# Mutating a helical minibinder against ribosomal protein L11 methyltransferase

The starting design was an 80-residue minibinder that laid two helices against ribosomal protein L11 methyltransferase from Phyllobacteriaceae.

Target sequence: MPSARAITERPPGCLSTLADILKSEQPRNALDLGTGSAVLAIAIARSARIPVLATDIDPVATEVARSNVRLNGVTGLVDTHTAPGFHHSVFAREKPFDLIVANILARPLMALAPAMAQHLTPGGSLVLSGILERQRRAVVAAYGGQGFRHVRTQAREGWVTIHMKR

Starting binder sequence: MKIKLTKKQKKKNEKLLKKVSDALNALFKALGKNSSKDEIDKAASAAESAMGNYDKFLSEVMEELYEEKQKEKKKKKKKK

The predicted pose of the binder on its target:
Amino acid sequence: MPSARAITERPPGCLSTLADILKSEQPRNALDLGTGSAVLAIAIARSARIPVLATDIDPVATEVARSNVRLNGVTGLVDTHTAPGFHHSVFAREKPFDLIVANILARPLMALAPAMAQHLTPGGSLVLSGILERQRRAVVAAYGGQGFRHVRTQAREGWVTIHMKR
Amino acid sequence: MKIKLTKKQKKKNEKLLKKVSDALNALFKALGKNSSKDEIDKAASAAESAMGNYDKFLSEVMEELYEEKQKEKKKKKKKK
Repeated sequence: MPSARAITERPPGCLSTLADILKSEQPRNALDLGTGSAVLAIAIARSARIPVLATDIDPVATEVARSNVRLNGVTGLVDTHTAPGFHHSVFAREKPFDLIVANILARPLMALAPAMAQHLTPGGSLVLSGILERQRRAVVAAYGGQGFRHVRTQAREGWVTIHMKR
Repeated sequence: MKIKLTKKQKKKNEKLLKKVSDALNALFKALGKNSSKDEIDKAASAAESAMGNYDKFLSEVMEELYEEKQKEKKKKKKKK
């Protein structure tokens, strides 16, 4: 059951964690890496009224995302692009990000740790979701090796949301 | 890339995404008012449920779009 359904059950801790960060840290911009439909990017933009860059490797996903951004009236705040990882000129133009949210499979996520460090504002927050509990240590270690500090992990039903800071 | 949602899919997308937006607005409003942890957790749970429903819908849409691309390939083979 866990393998096929990893992404369809977004753990409640992702939103609780995000809500706490938005209230306490008041980030000035955000990156939604692996945005899918952009639903989270839209939510951040509407609630915090900050620019959000929303990217996904799948051009089908980004086309849906772009439509949703328009339907929710936030085209002035949410910018969508198709990009693998950080391989797009928009990242150089828009970095650093005060907040990065990523819902990506653990192995690619760990490979991205050096690039994450280069794109996050010093003192900013990184929220990693969609990670299996058994993968937690490896992910935290990979990011710790790049200078990230582990703030909290919230676990539910075998899934974890990991909050890291730099 | 050419991606077209059916009228039915478009309406369902708008309906479900509005539910997500409304739930997230309620959550962030509760945070702005310094509501109790209980109220914040309840709002967060509602938002997660709405997002889960949307994720399920999106998965169905992605499957249908993939099938539509396969049909277009078959039509191109016939035309040469």

All structures were computed, and every verdict on binding came from a predicted score for the interface, not from measurement.

The binder's first helix set Leu17, Val20, Leu24, Leu27, Phe28 and Leu31 against a helical target surface that included Leu15, Ala19, Leu22, Val39 and Ala43. Its second helix ran from target Pro12 past Ser37 to Val60, making contact through binder Glu48, Met51, Tyr54, Leu58 and Met62.

## Asparagine in place of Tyr54

The first variant put asparagine in place of Tyr54, a second-helix residue that lay against target Ser37 and hydrogen-bonded to target Asn68. By the score, it was level with the starting design, which was retained. Asn54 only grazed target Ser37, Val39 and Asn68, suggesting that the ring and its hydrogen bond contributed little overall.

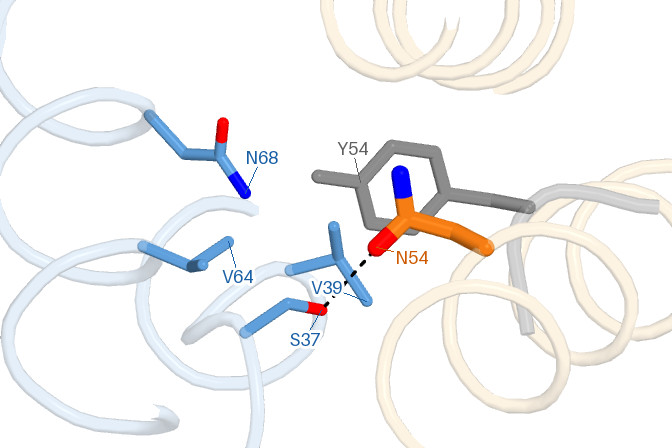
Asparagine (orange) in place of binder Tyr54 (gray), with target Ser37, Val39, Val64 and Asn68 (blue). Here and below, any dashes link polar atoms that lie close in one sampled model; the text goes by what most predictions agree on, which may be fewer bonds.

## Arginine in place of Glu14

On the first helix, arginine in place of Glu14 reversed the charge of a residue that just brushed target Leu71. The score hardly moved, and the mutation was not kept. Arg14 found no lasting partner, so charge probably mattered little at this edge.

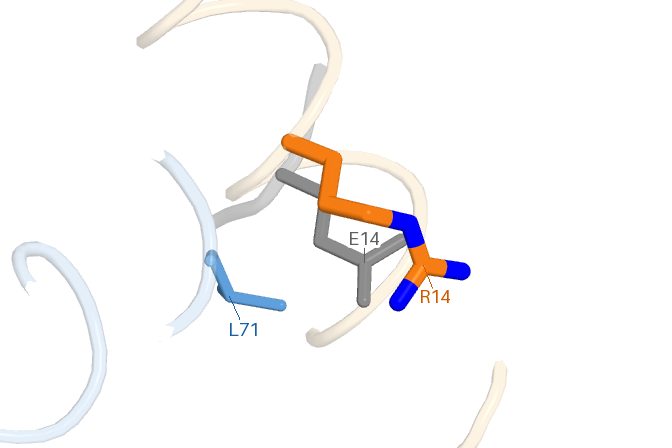
Arginine in place of binder Glu14, with target Leu71.

## Leucine in place of Phe28

Binder Phe28, on the first helix, rested on target Ala19, Leu22 and Ser47. Leucine in its place gave an equivalent score, and phenylalanine stayed. Leu28 still reached target Ala19 and Ser47, though not Leu22; a smaller hydrophobic group apparently covered enough of this patch.

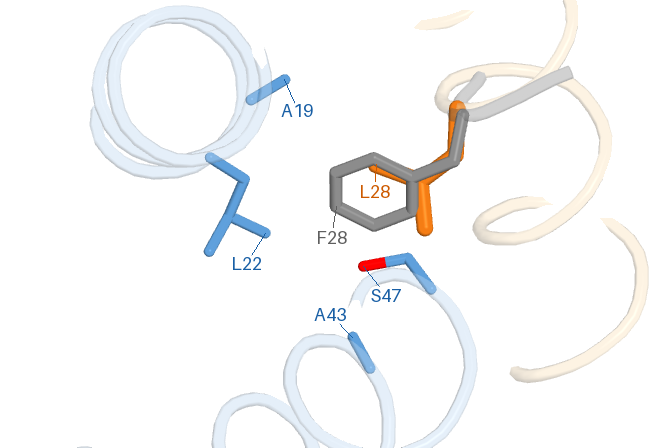
Leucine in place of binder Phe28, with target Ala19, Leu22, Ala43 and Ser47.

## Histidine in place of Tyr54

Histidine in place of Tyr54 again altered the binder's contact with target Ser37 and Asn68. This variant was neither superior nor inferior by the score and was set aside. His54 hydrogen-bonded to target Ser37 and leaned on Val39, while binder Met51 lost target Arg10. The position seemed tolerant of quite different polar side chains.

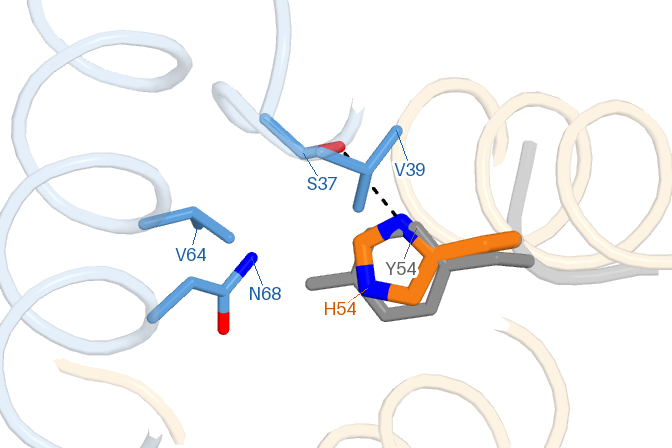
Histidine in place of binder Tyr54, with target Ser37, Val39, Val64 and Asn68.

## Valine in place of Ala26 and histidine in place of Tyr66

This variant combined valine in place of Ala26, on the first helix, with histidine in place of Tyr66, on the second. Neither original residue touched the target consistently. The pair was superior by the score and became the best design so far.

Val26 remained out of contact, whereas His66 hydrogen-bonded to target Asp58 and lay against Val60. Binder Leu17 also gained target Leu71. Histidine can donate a hydrogen bond to a carboxylate, which offered a plausible explanation, but neither mutation was tested alone.

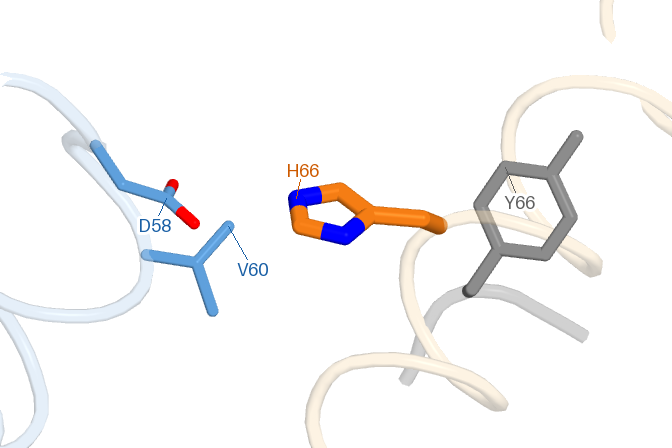
Histidine in place of binder Tyr66, with target Asp58 and Val60.

## Glycine in place of Leu27 and lysine in place of Glu48

Glycine in place of Leu27 came together with lysine in place of Glu48. Both old residues touched target Leu15, from opposite binder helices. Glu48 also lay against target Pro12 and Gly13 and hydrogen-bonded to the backbone of Gly13, Cys14 and Leu15. The variant proved far inferior by the score and was discarded.

Gly27 made no stable contact, and binder Met51 lost target Leu15. Lys48 kept target Pro12 and formed a salt bridge with Glu157, but the backbone hydrogen bonds vanished. Exposed amide groups at the start of a helix, as around target Cys14, generally suit a carboxylate better than lysine. Glycine, meanwhile, removes hydrophobic surface and tends to destabilize helices. Either mutation, or both, could have caused the decline.

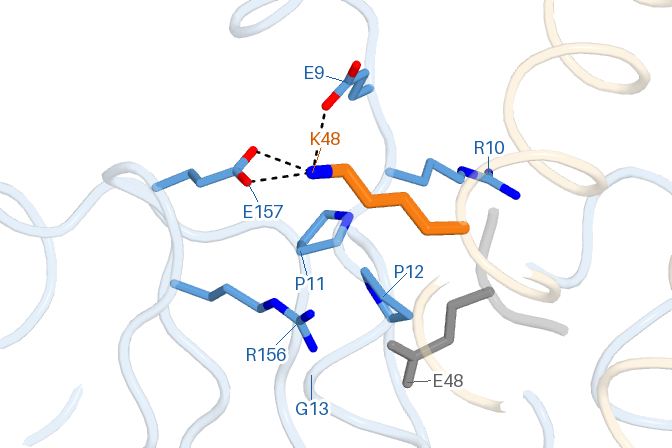
Lysine in place of binder Glu48, with target Glu9 through Gly13, Arg156 and Glu157.

## Tyrosine in place of Lys69

Farther along the second helix, tyrosine was put in place of Lys69, which had no regular target partner. By the score this variant was superior, and it became the best design so far. Tyr69 settled against target Met1, Pro59 and Val60. Binder His66 added packing against target Asp58, although binder Tyr54 lost its packing with Ser37. The new ring probably helped by extending the interface over nonpolar surface that lysine had left uncovered.

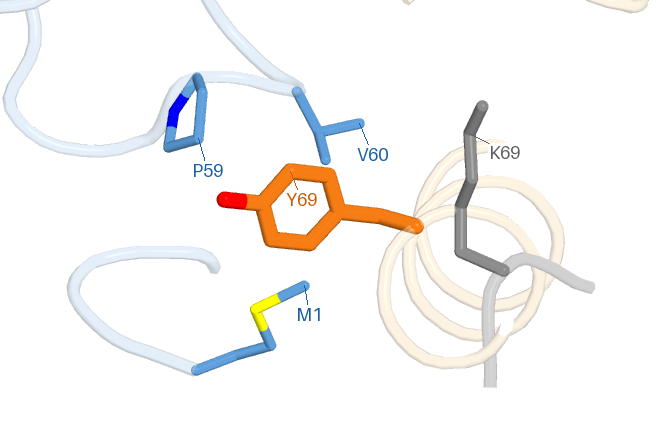
Tyrosine in place of binder Lys69, with the old binder laid onto the new pose beside target Met1, Pro59 and Val60.

## Asparagine in place of Leu65

Binder Leu65, one turn back, also touched target Val60. Asparagine in its place was inferior by the score, so leucine was retained. Asn65 held no steady contact, and binder His66 lost both target Asp58 and Val60. New contacts from binder Tyr54 and Asp55 to target Ser37 evidently did not compensate. Leucine may have both covered Val60 and helped seat the neighboring histidine.

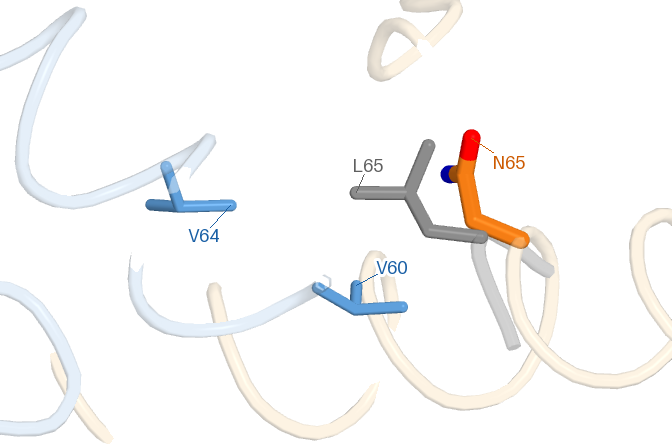
Asparagine in place of binder Leu65, with target Val60 and Val64.

## Valine in place of Leu58

Valine in place of Leu58 shortened a second-helix side chain that reached target Ile7 and Val64 in the best design so far. The score marked the variant as inferior, and it was dropped. Val58 touched target Ser37 instead. Elsewhere, binder Val20 gained target Val39 and binder Asp55 gained Glu9 and Arg10, while binder Phe28 lost Ala43. Valine's shorter reach and weaker preference for helices were both possible causes.

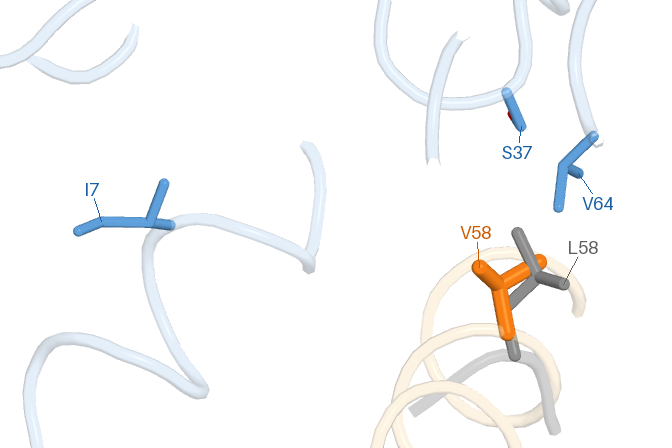
Valine in place of binder Leu58, with target Ile7, Ser37 and Val64.

## Asparagine in place of Asp55

Asparagine in place of Asp55 neutralized a second-helix residue that skimmed target Ile7, Thr8 and Arg10. The result was inferior by the score, and aspartate stayed. Yet Asn55 lay against target Thr8 and hydrogen-bonded to its backbone, so the contacts did not explain the decline. A lost long-range attraction to target Arg10 was one possibility.

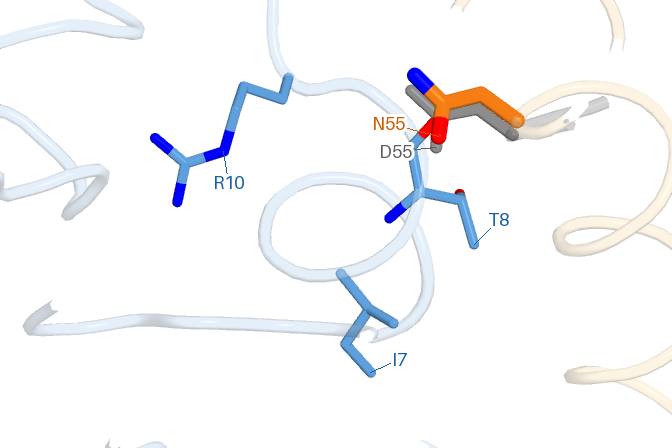
Asparagine in place of binder Asp55, with target Ile7, Thr8 and Arg10.

## Phenylalanine in place of Leu24

Binder Leu24, on the first helix, sat between target Leu15 and Ala43. With phenylalanine in its place, the variant was far superior by the score and became the best design so far.

Phe24 kept both partners and added target Leu18, Ala19, Leu22 and Ser47. Binder Leu17, Val20 and Ser21 gained target Ile42, Val39 and Ala43, respectively. In exchange, binder Phe28 lost target Ala43, binder Asn34 its hydrogen bond to Lys23, and binder Glu48 a salt bridge with Arg156. The larger ring most likely filled a mainly hydrophobic groove between two target helices that leucine had only partly occupied.

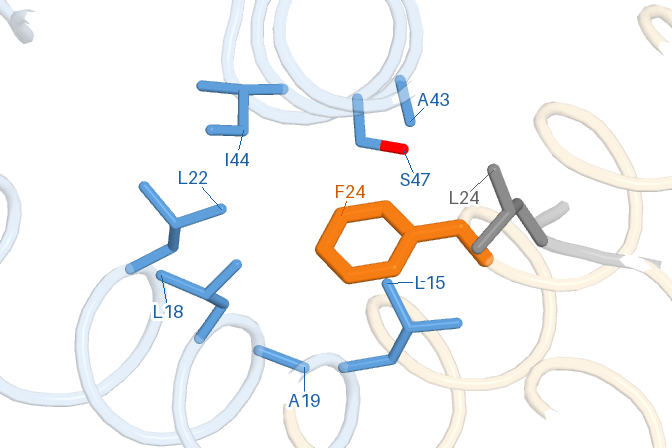
Phenylalanine in place of binder Leu24, with target Leu15, Leu18, Ala19, Leu22, Ala43, Ile44 and Ser47.

## Valine in place of Ile3

In the binder's opening loop, valine in place of Ile3 trimmed a side chain lying on target Glu63 and Val64. The variant was comparable by the score and was not adopted. Val3 made only glancing contact with target Val60 and Glu63, implying that close packing here was dispensable.

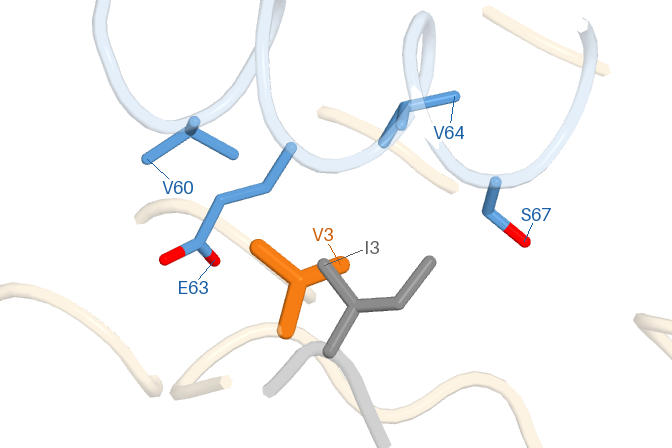
Valine in place of binder Ile3, with target Val60, Glu63, Val64 and Ser67.

## Valine in place of Met62

Binder Met62, on the second helix, pressed against target Val60 and Ala61. Valine in its place left the design far inferior by the score, and methionine was kept.

Val62 touched target Thr8 instead, and the changes spread to the first helix. Binder Leu17 traded target Ile42 for Asn72, and binder Ser21 lost target Ala43 and its hydrogen bond to Arg46. Binder Phe28 and Glu48 regained target Ala19 and Arg156, respectively. Short, branched valine probably could not match methionine's flexible reach, which may have shifted how the whole binder sat.

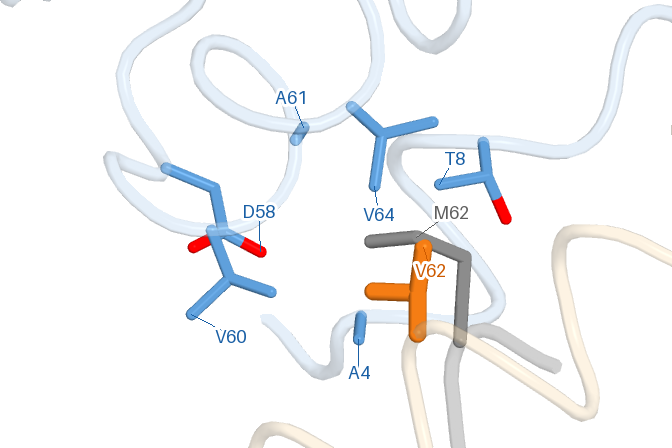
Valine in place of binder Met62, with target Ala4, Thr8, Asp58, Val60, Ala61 and Val64.

## Aspartate in place of Glu48

Aspartate in place of Glu48 shortened the side chain that hydrogen-bonded to the target backbone from Gly13 to Leu15. By the score it was on a par with the best design so far, which stood. Asp48 kept target Pro12 and the bond to Gly13 and formed a salt bridge with Arg156, while binder Ala47 gained target Leu15. These gains may have offset the lost backbone bonds.

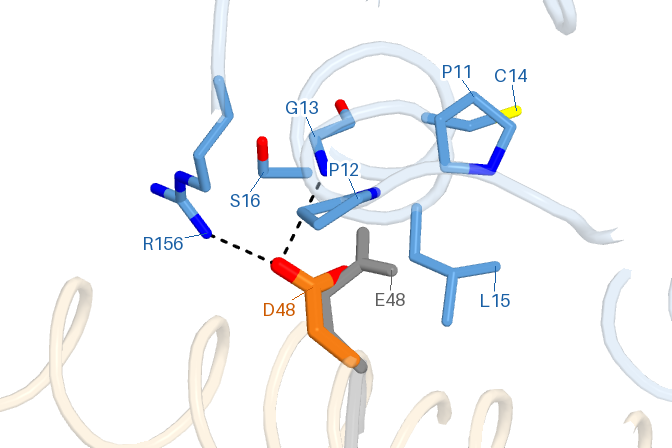
Aspartate in place of binder Glu48, with target Pro11 through Ser16 and Arg156.

## Tyrosine in place of Asp22

Binder Asp22, on the first helix, formed a salt bridge with target Arg46. Tyrosine in its place left the score essentially unchanged and was not carried forward. Tyr22 had no persistent partner, and binder Ser21 lost target Ala43 and Arg46. These interactions perhaps offered little net benefit, as is common where water competes for polar groups.

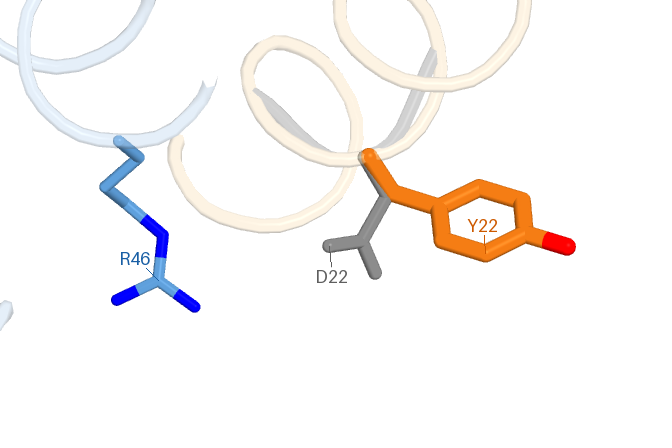
Tyrosine in place of binder Asp22, with target Arg46.

## Tyrosine in place of Phe28

Tyrosine in place of Phe28 added a hydroxyl to a ring that now lay on target Leu22, Lys23, Ser47 and Ala48. The two designs were about equal by the score, and phenylalanine remained. Tyr28 touched the same residues, so the hydroxyl was apparently accommodated without benefit.

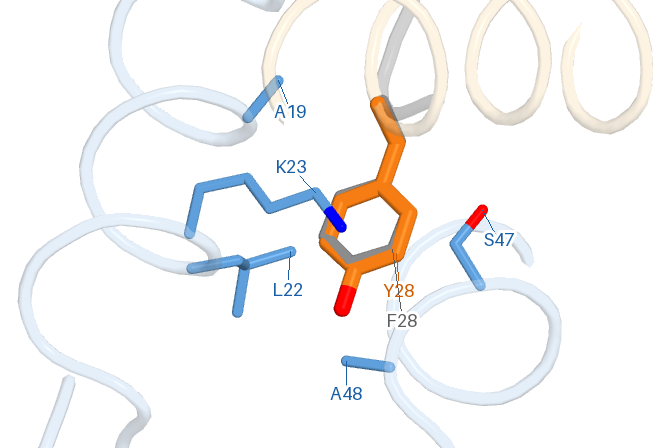
Tyrosine in place of binder Phe28, with target Ala19, Leu22, Lys23, Ser47 and Ala48.

## The design with Phe24, Val26, His66 and Tyr69

The best design overall carried phenylalanine in place of Leu24, valine in place of Ala26, histidine in place of Tyr66 and tyrosine in place of Lys69. It was far superior to the start by the score, and its interface was predicted with confidence.

Final binder sequence: MKIKLTKKQKKKNEKLLKKVSDAFNVLFKALGKNSSKDEIDKAASAAESAMGNYDKFLSEVMEELHEEYQKEKKKKKKKK

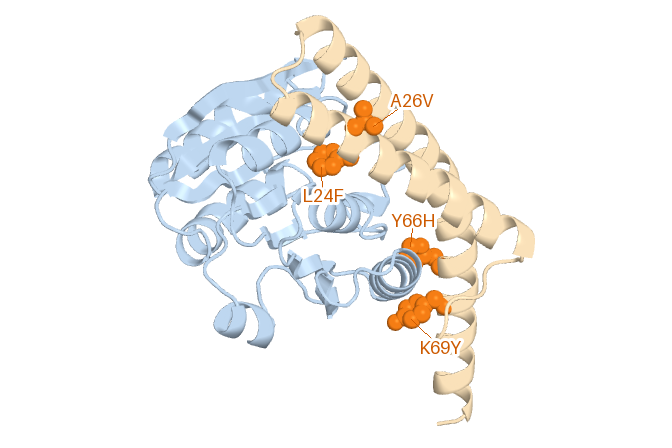
The whole final complex, with the target pale blue, the binder pale orange and side chains that differ from the start as orange spheres.

## What this target wanted from a binder

On the binder's first helix, the predictions favored a large aromatic side chain at position 24, filling the groove around target Leu15, Leu18, Leu22 and Ala43. On the second, they favored long hydrophobic residues, Leu58, Met62 and Leu65, followed by a ring at position 69 over target Pro59 and Val60. Binder His66 supplied a hydrogen bond to target Asp58, although its benefit was never separated from that of Val26. At binder position 48, either acidic residue suited the start of the target helix.

The mutations to avoid were valine at binder position 58 or 62, asparagine at 55 or 65, and glycine at 27 combined with lysine at 48. Positions 3, 14, 22, 28 and 54 tolerated the substitutions tried. Predicted binding was strongest when the groove was filled and the patch around target Val60 was covered, with a carboxylate retained against the target backbone near Cys14.